# Fitting a nanobody to the 2-O-methyltransferase NoeI

A surface that mixes aromatic rings, charged side chains and exposed backbone poses a chemical problem: a binder must cover the nonpolar parts while leaving polar groups either paired or in water. The site studied here, on the 2-O-methyltransferase NoeI from Bacteroidota, was such a surface. All structures and binding effects were predicted by computation, and none was measured experimentally.

Target sequence, possibly a single domain: MNDKMLKRIIRKLKKYLGLIQVEQDLSVSGEVVLFDRNFSFHHKGSYLDTYSEIFNKQIYKFNPRSEKPIIIDCGANMGLSLLYFSLNYPNAKIFAFEPDNTVLPFLEKNIKSFGMKNVQLFKKAVWNNNEILKLYTDGGMGGSVVNNYNENQVPIEIEAIRLLDFIGDLHVDLLKMDIEGSEYGVIKDCESKLNQIDNLFVEYHSFIDREQKLDEILLLLKNNGFRYHLSQSYSRNSPFIDKDLVCESFDMAINIFAYK

Starting nanobody: QVQLQESGGGLVQPGGSLRLSCAASGSISSIYLMGWYRQVPGKERELVATIFNNAPLDFADSARGRFTISRGNAKNTVYLQMNNLKPEDTAVYYCWSRDTGPDPSETWGQGTQVTVSS

Backbone model:
């Protein structure tokens, strides 16, 4: 019995044995004591998965070439990545972007709790232009609350900045990009600045109703002197026949680690 | 340490335009945040606009759509283009910067007067 089969059996047994409390508790917000400080999370399951990737597996670990590395964290979420960078690269300058108002209170609380003085937070999306994005909730998209029957009446405004302009003449030791579907457009806009970036992490999101751009991202990276390593972030169990999305919008997410 | 020198203030009629300039010296990094605040006598300074490198960030509601902020070819120069000026824009305009290091500090220019009157 191979390890993948055993893990699938164990997961099915946990679900069958009525471990619903574990799964239902995974959607809750809360706090945990982490490194002797309170860490706040908006979703326990996301916290546990993200903690394992960042701290147990250390997927973002890099060797800086300067004594004051510059890190740009696009999609900082609840701040586990920022905590990792702050603890492991105390001399780094860390620029963080997070536009989601439902996550920001947890993120700000964690920055304060851990005294992350080398982090500058921008409550903005990264984009290929400087603009305000307006998203209208017309069926629960971006606004899934009990009262979302007021569709198209209250747009969600998201301030966005052009990442190319932000980078300017910076030398960037690590650019982390996890922006849920805008990755290709932003990276392509930044092509002329890729030579200023030592390490690039991109979580590429594939949507069932959009053209896939993974090949174009990889070609862009290759043409700009990067090698890359790929790992799976999310996929369907049987992609040939599974028509239903496990996550509402995504059919695949791929971690791209680009380096020189 | 960063030093900031403003220029471009003056007297202008309503509906007119002015371009303020801020030259930074002693800067050791292109990653610092810069911007403009303004102050009417007897009131606190208020944000007008900020920029990081070439990316405009924040604008006061009263400035949005009328003012633009940009970085000049000299890299250490930041401009505030003020169009369709109104009497309520009358204030002393201060260039401002903030470093982003572990011990952040703010630097202010000396200020330049902008007066909008008929």
């Amino acid at each position: 019995m191979n390890d993948k089969m055993l893990k699938r059996i164990i997961r099915k047994l946990k679900k069958y044995l009525g471990l619903i409390q574990v799964e239902q508790d995974l959607s809750v917000s809360g706090e945990v004591v982490l490194f002797d400080r309170n860490f706040s999370f908006h979703h326990k399951g996301s916290y546990l998965d993200t903690y394992s990737e960042i701290f147990n597996k250390q997927i973002y670990k890099f060797n800086p070439r300067s004594e004051k590395p510059i890190i740009i964290d696009c999609g900082a979420n609840m701040g586990l990545s920022l905590l990792y960078f702050s603890l492991n690269y105390p001399n780094a300058k860390i620029f963080a972007f997070e536009p989601d108002n439902t996550v920001l209170p947890f993120l700000e609380k964690n920055i304060k709790s851990f005294g992350m003085k080398n982090v500058q937070l921008f409550k903005k999306a990264v984009w290929n232009n400087n603009e305000i994005l307006k998203l209208y909730t017309d069926g629960g998209m971006g606004g899934s609350v009990v009262n979302n029957y007021n569709e198209n009446q209250v747009p969600i405004e998201i301030e966005a900045i052009r990442l190319l302009d932000f980078i300017g003449d910076l030398h960037v030791d690590l650019l982390k990009m996890d922006i849920e579907g805008s990755e290709y457009g932003v990276i392509k806009d930044c092509e002329s600045k890729l030579n200023q970036i030592d390490n690039l992490f991109v979580e590429y999101h594939s949507f069932i109703d959009r053209e896939q751009k993974l090949d174009e991202i990889l070609l862009l990276l290759k043409n700009n002197g990067f090698r890359y390593h790929l790992s799976q972030s999310y996929s369907r169990n049987s992609p040939f026949i599974d028509k239903d999305l496990v996550c509402e919008s995504f059919d695949m997410a791929i971690n791209i680690f680009a380096y020189k | 340490q960063v030093q900031l020198q403003e220029s471009g203030g003056g007297l202008v009629q309503p509906g007119g335009s002015l371009r303020l300039s801020c030259a930074a010296s002693g800067s050791i990094s292109s990653i610092y945040l810069m911007g403009w605040y303004r102050q009417v006598p007897g009131k606190e300074r208020e944000l007008v606009a900020t920029i990081f490198n070439n990316a405009p960030l924040d604008f006061a509601d009263s400035a949005r759509g009328r003012f633009t902020i940009s970085r000049g070819n000299a890299k250490n120069t930041v401009y505030l283009q003020m169009n369709n000026l109104k009497p309520e824009d009358t204030a002393v305009y201060y260039c401002w910067s903030r470093d982003t290091g572990p011990d952040p500090s703010e630097t202010w220019g000396q200020g330049t007067q902008v007066t909008v009157s008929s």

Numbering ran sequentially along each chain, without an antibody scheme. Each step made one or more swaps in the template, the best design up to that point.

Initially, the nanobody engaged through CDR2, its second binding loop. Its F52 lay against target F95, F122 and F166, while its N53, N54 and A55 met the target's helical stretch from D165 to I167. Binder L57 and D58 both reached target K124.

## CDR1 and the polar contacts of CDR2

Step 1 swapped I to L at position 31, and predicted affinity stayed about level. Neither isomer made lasting contact with the target from this CDR1 position, and the template kept isoleucine.

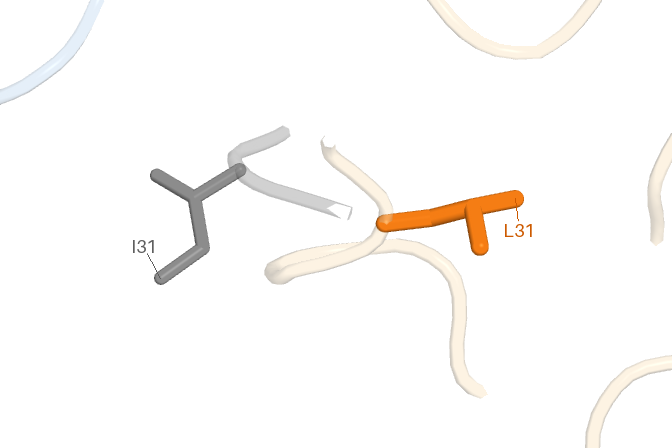
I to L at position 31, with the old binder laid onto the new pose, the old side chain gray and the new orange; target residues, blue in other close-ups, were too distant to draw. Only one of the repeated predictions is pictured each time, with dashes for its possible hydrogen bonds; the text counts only contacts that most of the models share.

In step 2, N to G at position 53 was predicted to diminish binding. The asparagine had hydrogen bonded to the backbone of target F166 and I167, and the variant could not be placed reliably. Losing the amide and loosening the loop may both have contributed, and the swap was dropped.

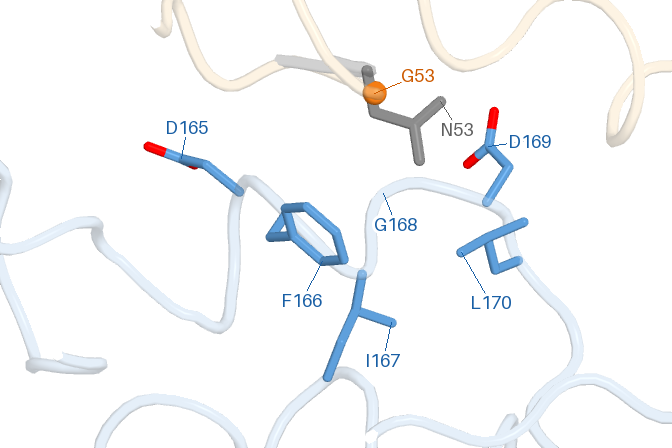
N to G at position 53, beside target D165 through L170.

Step 3 changed D to Y at position 58, and the modelled interaction got weaker. Aspartate had formed a salt bridge with target K124, despite the nearby negative charge of target E159. Neutral tyrosine found no steady partner, so the template retained D58.

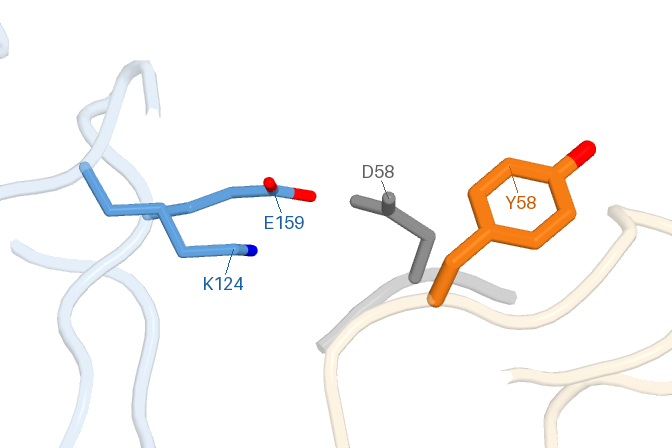
D to Y at position 58, with target K124 and E159.

## The three loops and the target's strands

Step 4 combined S to L at position 30 with P to Y at position 104, and predicted affinity increased. Position 30 in CDR1 made no stable contact before or after. In CDR3, tyrosine hydrogen bonded to the backbone of target K117, whereas proline had lacked a partner. That bond was a plausible cause, but neither swap was tested alone. Both entered the template.

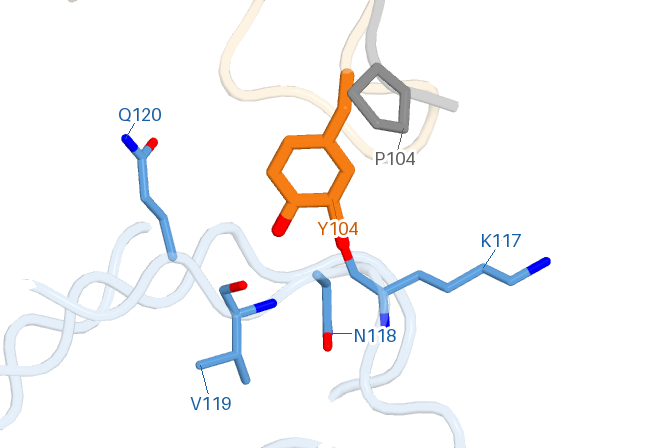
P to Y at position 104, near target K117 through Q120.

Step 5 paired P to Y at position 56 with L to I at position 57, which was expected to hurt binding greatly. Proline had only grazed target N130 and I161, but leucine had rested against target F122, K124 and I161, its backbone hydrogen bonded to that lysine. No dependable pose emerged. Removing proline's rigidity or moving the side-chain branch nearer the backbone could have disturbed CDR2, and neither swap was kept.

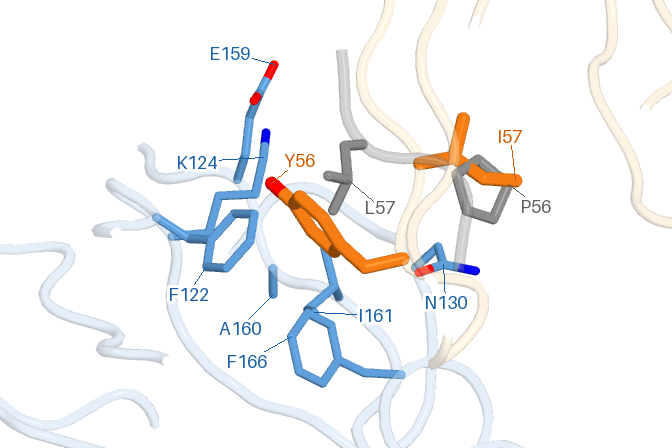
P to Y at position 56 and L to I at position 57, laid onto the earlier pose near target F122, K124, N130 and I161.

Step 6 tried D to Y at position 58 on the current template, and predicted affinity decreased sharply. With the salt bridge to target K124 no longer possible, the binder's whole placement became uncertain. Aspartate stayed.

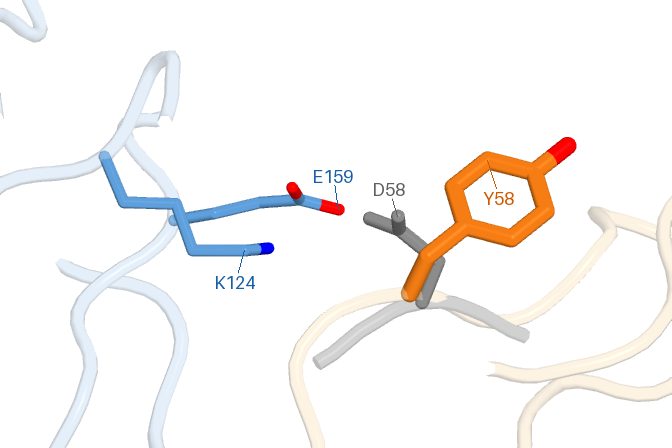
D to Y at position 58, alongside target K124 and E159.

In step 7, I to L at position 31 and P to G at position 102 were together predicted to boost binding. Neither position had held a steady contact. Now leucine nestled against the nonpolar target residues I70, F95 and L170, and glycine brushed target K93. Meanwhile, binder Y32 lost its packing against target L170, and binder N53 against target G168. Since L31 alone had changed little in step 1, its new fit perhaps depended on a more flexible CDR3 or on the swaps of step 4. The pair was carried forward.

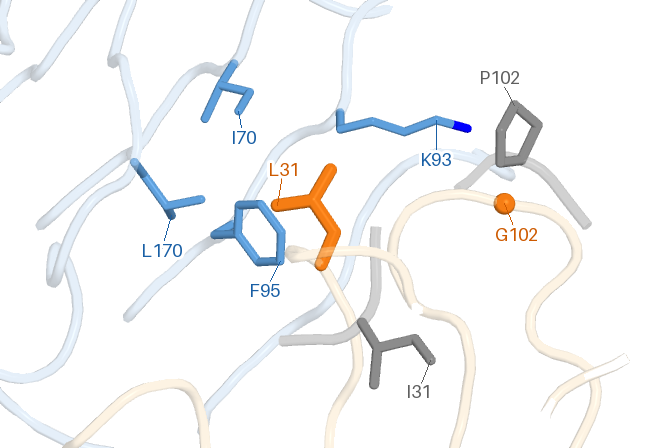
I to L at position 31 and P to G at position 102, with target I70, K93, F95 and L170.

## Around target K124 and K93

Step 8 swapped D to N at position 58, and the modelled interaction got much weaker. Asparagine, similar in size but neutral, scarcely reached target K124, suggesting that aspartate's charge was what mattered. Binder T100 and Y104 gained hydrogen bonds to target K93, while binder L31 left target I70 and binder Y104 left target N118. The template was unchanged.

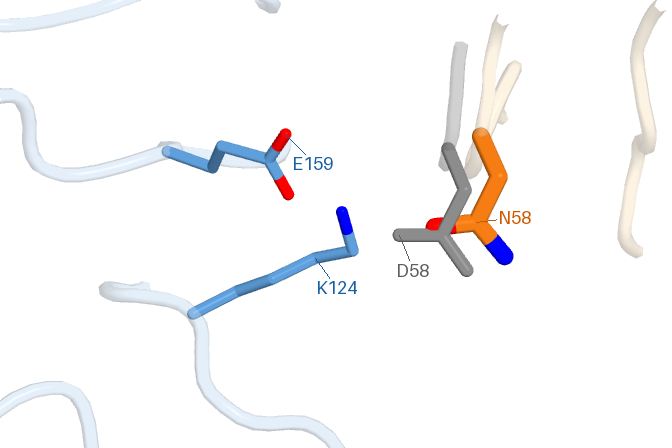
D to N at position 58, with target K124 and E159.

Step 9 joined D to N at position 58 with T to M at position 100, and predicted affinity decreased. The salt bridge was again lost. In CDR3, threonine had lain against target F95 and Q120; methionine kept the latter contact and added a backbone hydrogen bond to target K93. Binder Y104 again traded target N118 for K93. The pair was discarded, although the milder loss than in step 8 hinted that methionine offered some compensation.

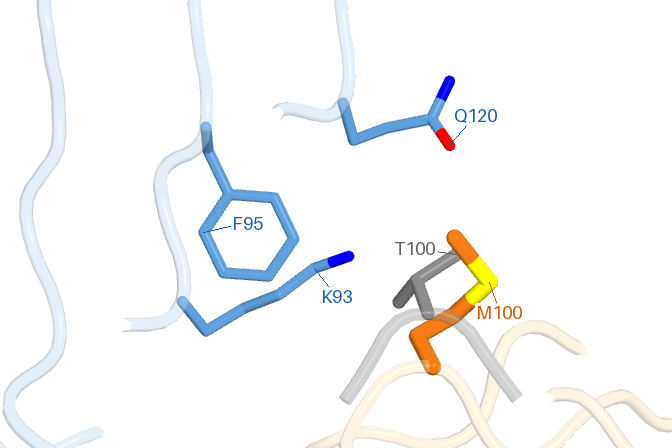
T to M at position 100, with target K93, F95 and Q120.

In step 10, Y to H at position 104 was expected to make little difference. Tyrosine had leaned on target N118, whereas histidine only skimmed target K93 and K117, so that packing seemed dispensable. Tyrosine remained in the template.

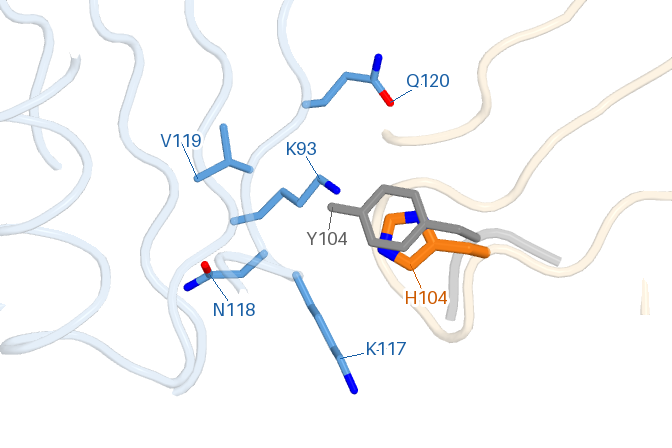
Y to H at position 104, near target K93, K117 and N118.

## CDR2 and position 104

Step 11 made two swaps, F to S at position 52 and Y to F at position 104, and was predicted to diminish binding severely. Binder F52 had sat against target F95, F166 and L170, and binder Y104 against target N118. The variant had no trustworthy pose and was set aside. Small, polar serine facing a hydrophobic patch was the likelier cause, though it was not tested separately.

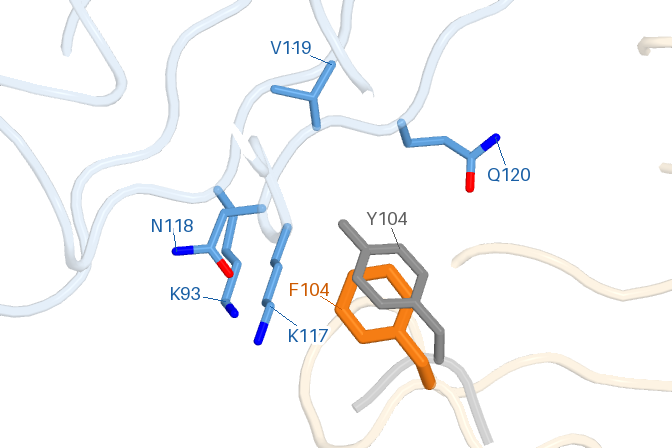
Y to F at position 104, laid onto the earlier pose near target K93, N118 and Q120.

With D to T at position 58 and Y to R at position 104 in step 12, predicted affinity decreased steeply. Threonine lost the link to target K124. Arginine exchanged packing against target N118 for a hydrogen bond to the backbone of target K117, but brought its positive charge near target K93. Binder L31 also parted from target I70 and L170. Lost attraction and added repulsion could both have mattered, and the template stood.

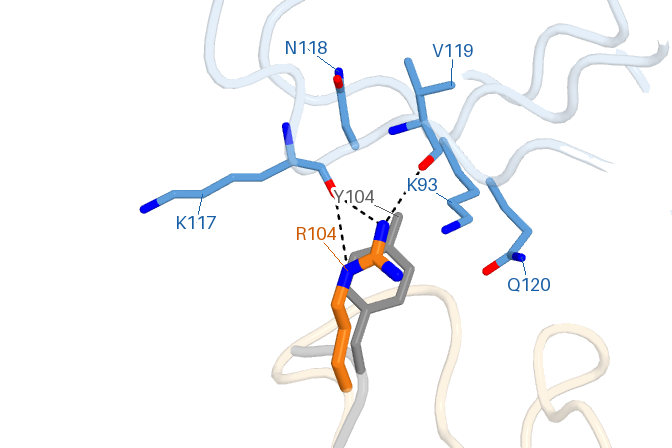
Y to R at position 104, with target K93, K117 and N118.

Step 13 combined F to V at position 52 with Y to S at position 104, and the modelled interaction got far weaker. In a shifted pose, valine touched target F122 and F166 but not F95 or L170, and serine had no lasting partner. Binder L31 lost its hydrophobic contacts. New contacts from binder Y32, A55 and T100 to target F95, I161 and K93, respectively, apparently could not compensate. Valine may have been too small for the patch, and neither swap was retained.

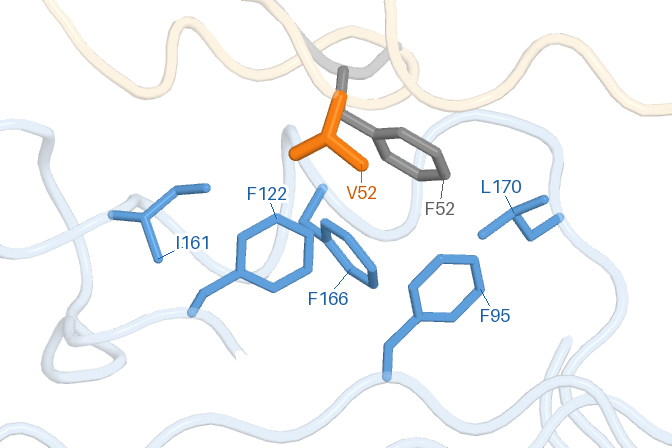
F to V at position 52, among target F95, F122, F166 and L170.

In step 14, N to I at position 53 and L to D at position 57 were expected to hurt binding badly. Isoleucine's side chain could not reproduce the hydrogen bond to the backbone of target F166. Aspartate put a charge where leucine had covered target F122 and K124. Either swap might have explained the lack of a reliable pose, and both were dropped.

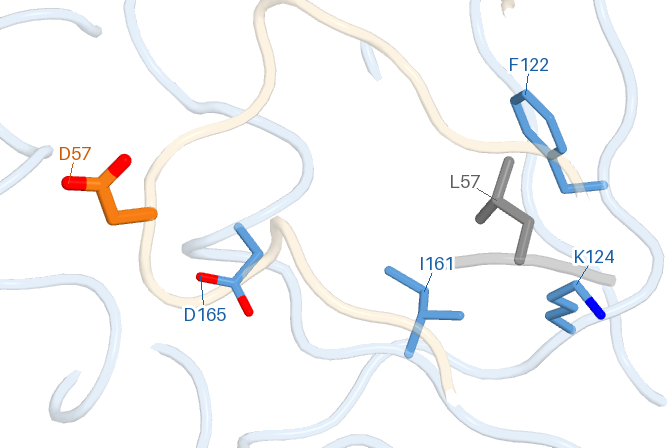
L to D at position 57, laid onto the earlier pose beside target F122, K124, I161 and D165.

Step 15 changed P to Q at position 56, and predicted affinity decreased. Both residues made only glancing contact with target N130 and I161, so the contacts did not explain the loss. Proline, which was kept, may have held CDR2 in shape.

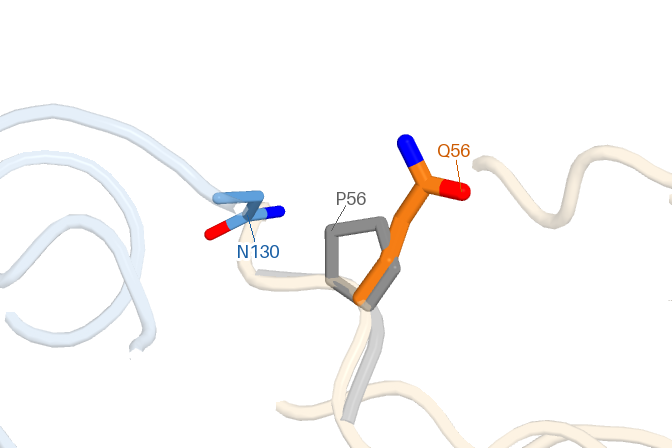
P to Q at position 56, near target N130.

## CDR3 beside target F95 and Q120

In step 16, T to I at position 100 was expected to help binding. Isoleucine preserved the packing against target F95 and Q120 and added a backbone hydrogen bond to target K93. Binder Y104 left target N118 to hydrogen bond with target K93 and Q120, while binder L31 lost target I70 and L170. Branched like threonine but lacking its hydroxyl, isoleucine probably suited the neighboring aromatic ring better. It joined the template.

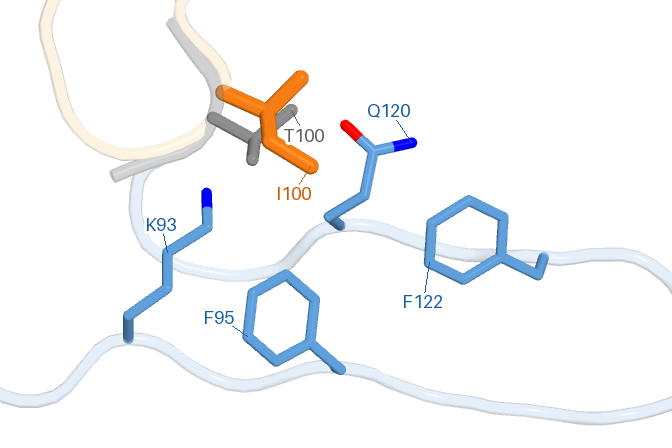
T to I at position 100, with target K93, F95, Q120 and F122.

## The whole interface

The design from step 16 was the best overall, with a confidently modelled interface and far stronger predicted binding than the start. It carried the new residues L30, L31, I100, G102 and Y104. Binder L30 now lay against target L170, and binder L31 against target K93 and F95. The nanobody's framework residues R64 and K75 formed salt bridges with target E159 and D169, respectively.

Final nanobody: QVQLQESGGGLVQPGGSLRLSCAASGSISLLYLMGWYRQVPGKERELVATIFNNAPLDFADSARGRFTISRGNAKNTVYLQMNNLKPEDTAVYYCWSRDIGGDYSETWGQGTQVTVSS

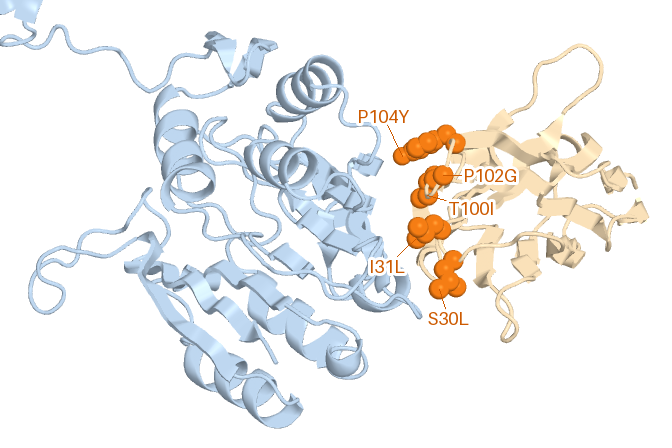
The final complex, with the target pale blue, the binder pale orange and side chains that differed from the start as orange spheres.

The predictions favored an intact CDR2: a large aromatic residue at 52 for target F95, F166 and L170, an amide at 53 for the target's backbone, proline at 56, leucine at 57 against target F122, and a negative charge at 58 for target K124. Around it, they favored nonpolar side chains at 30, 31 and 100, glycine at 102, and a ring capable of hydrogen bonding at 104. Support for the choices at 30, 31, 52, 57 and 102 came only from paired swaps. The changes to avoid, as modelled, were removing the charge at 58, the amide at 53 or the proline at 56, and probably shrinking 52, charging 57 or placing a positive residue beside target K93.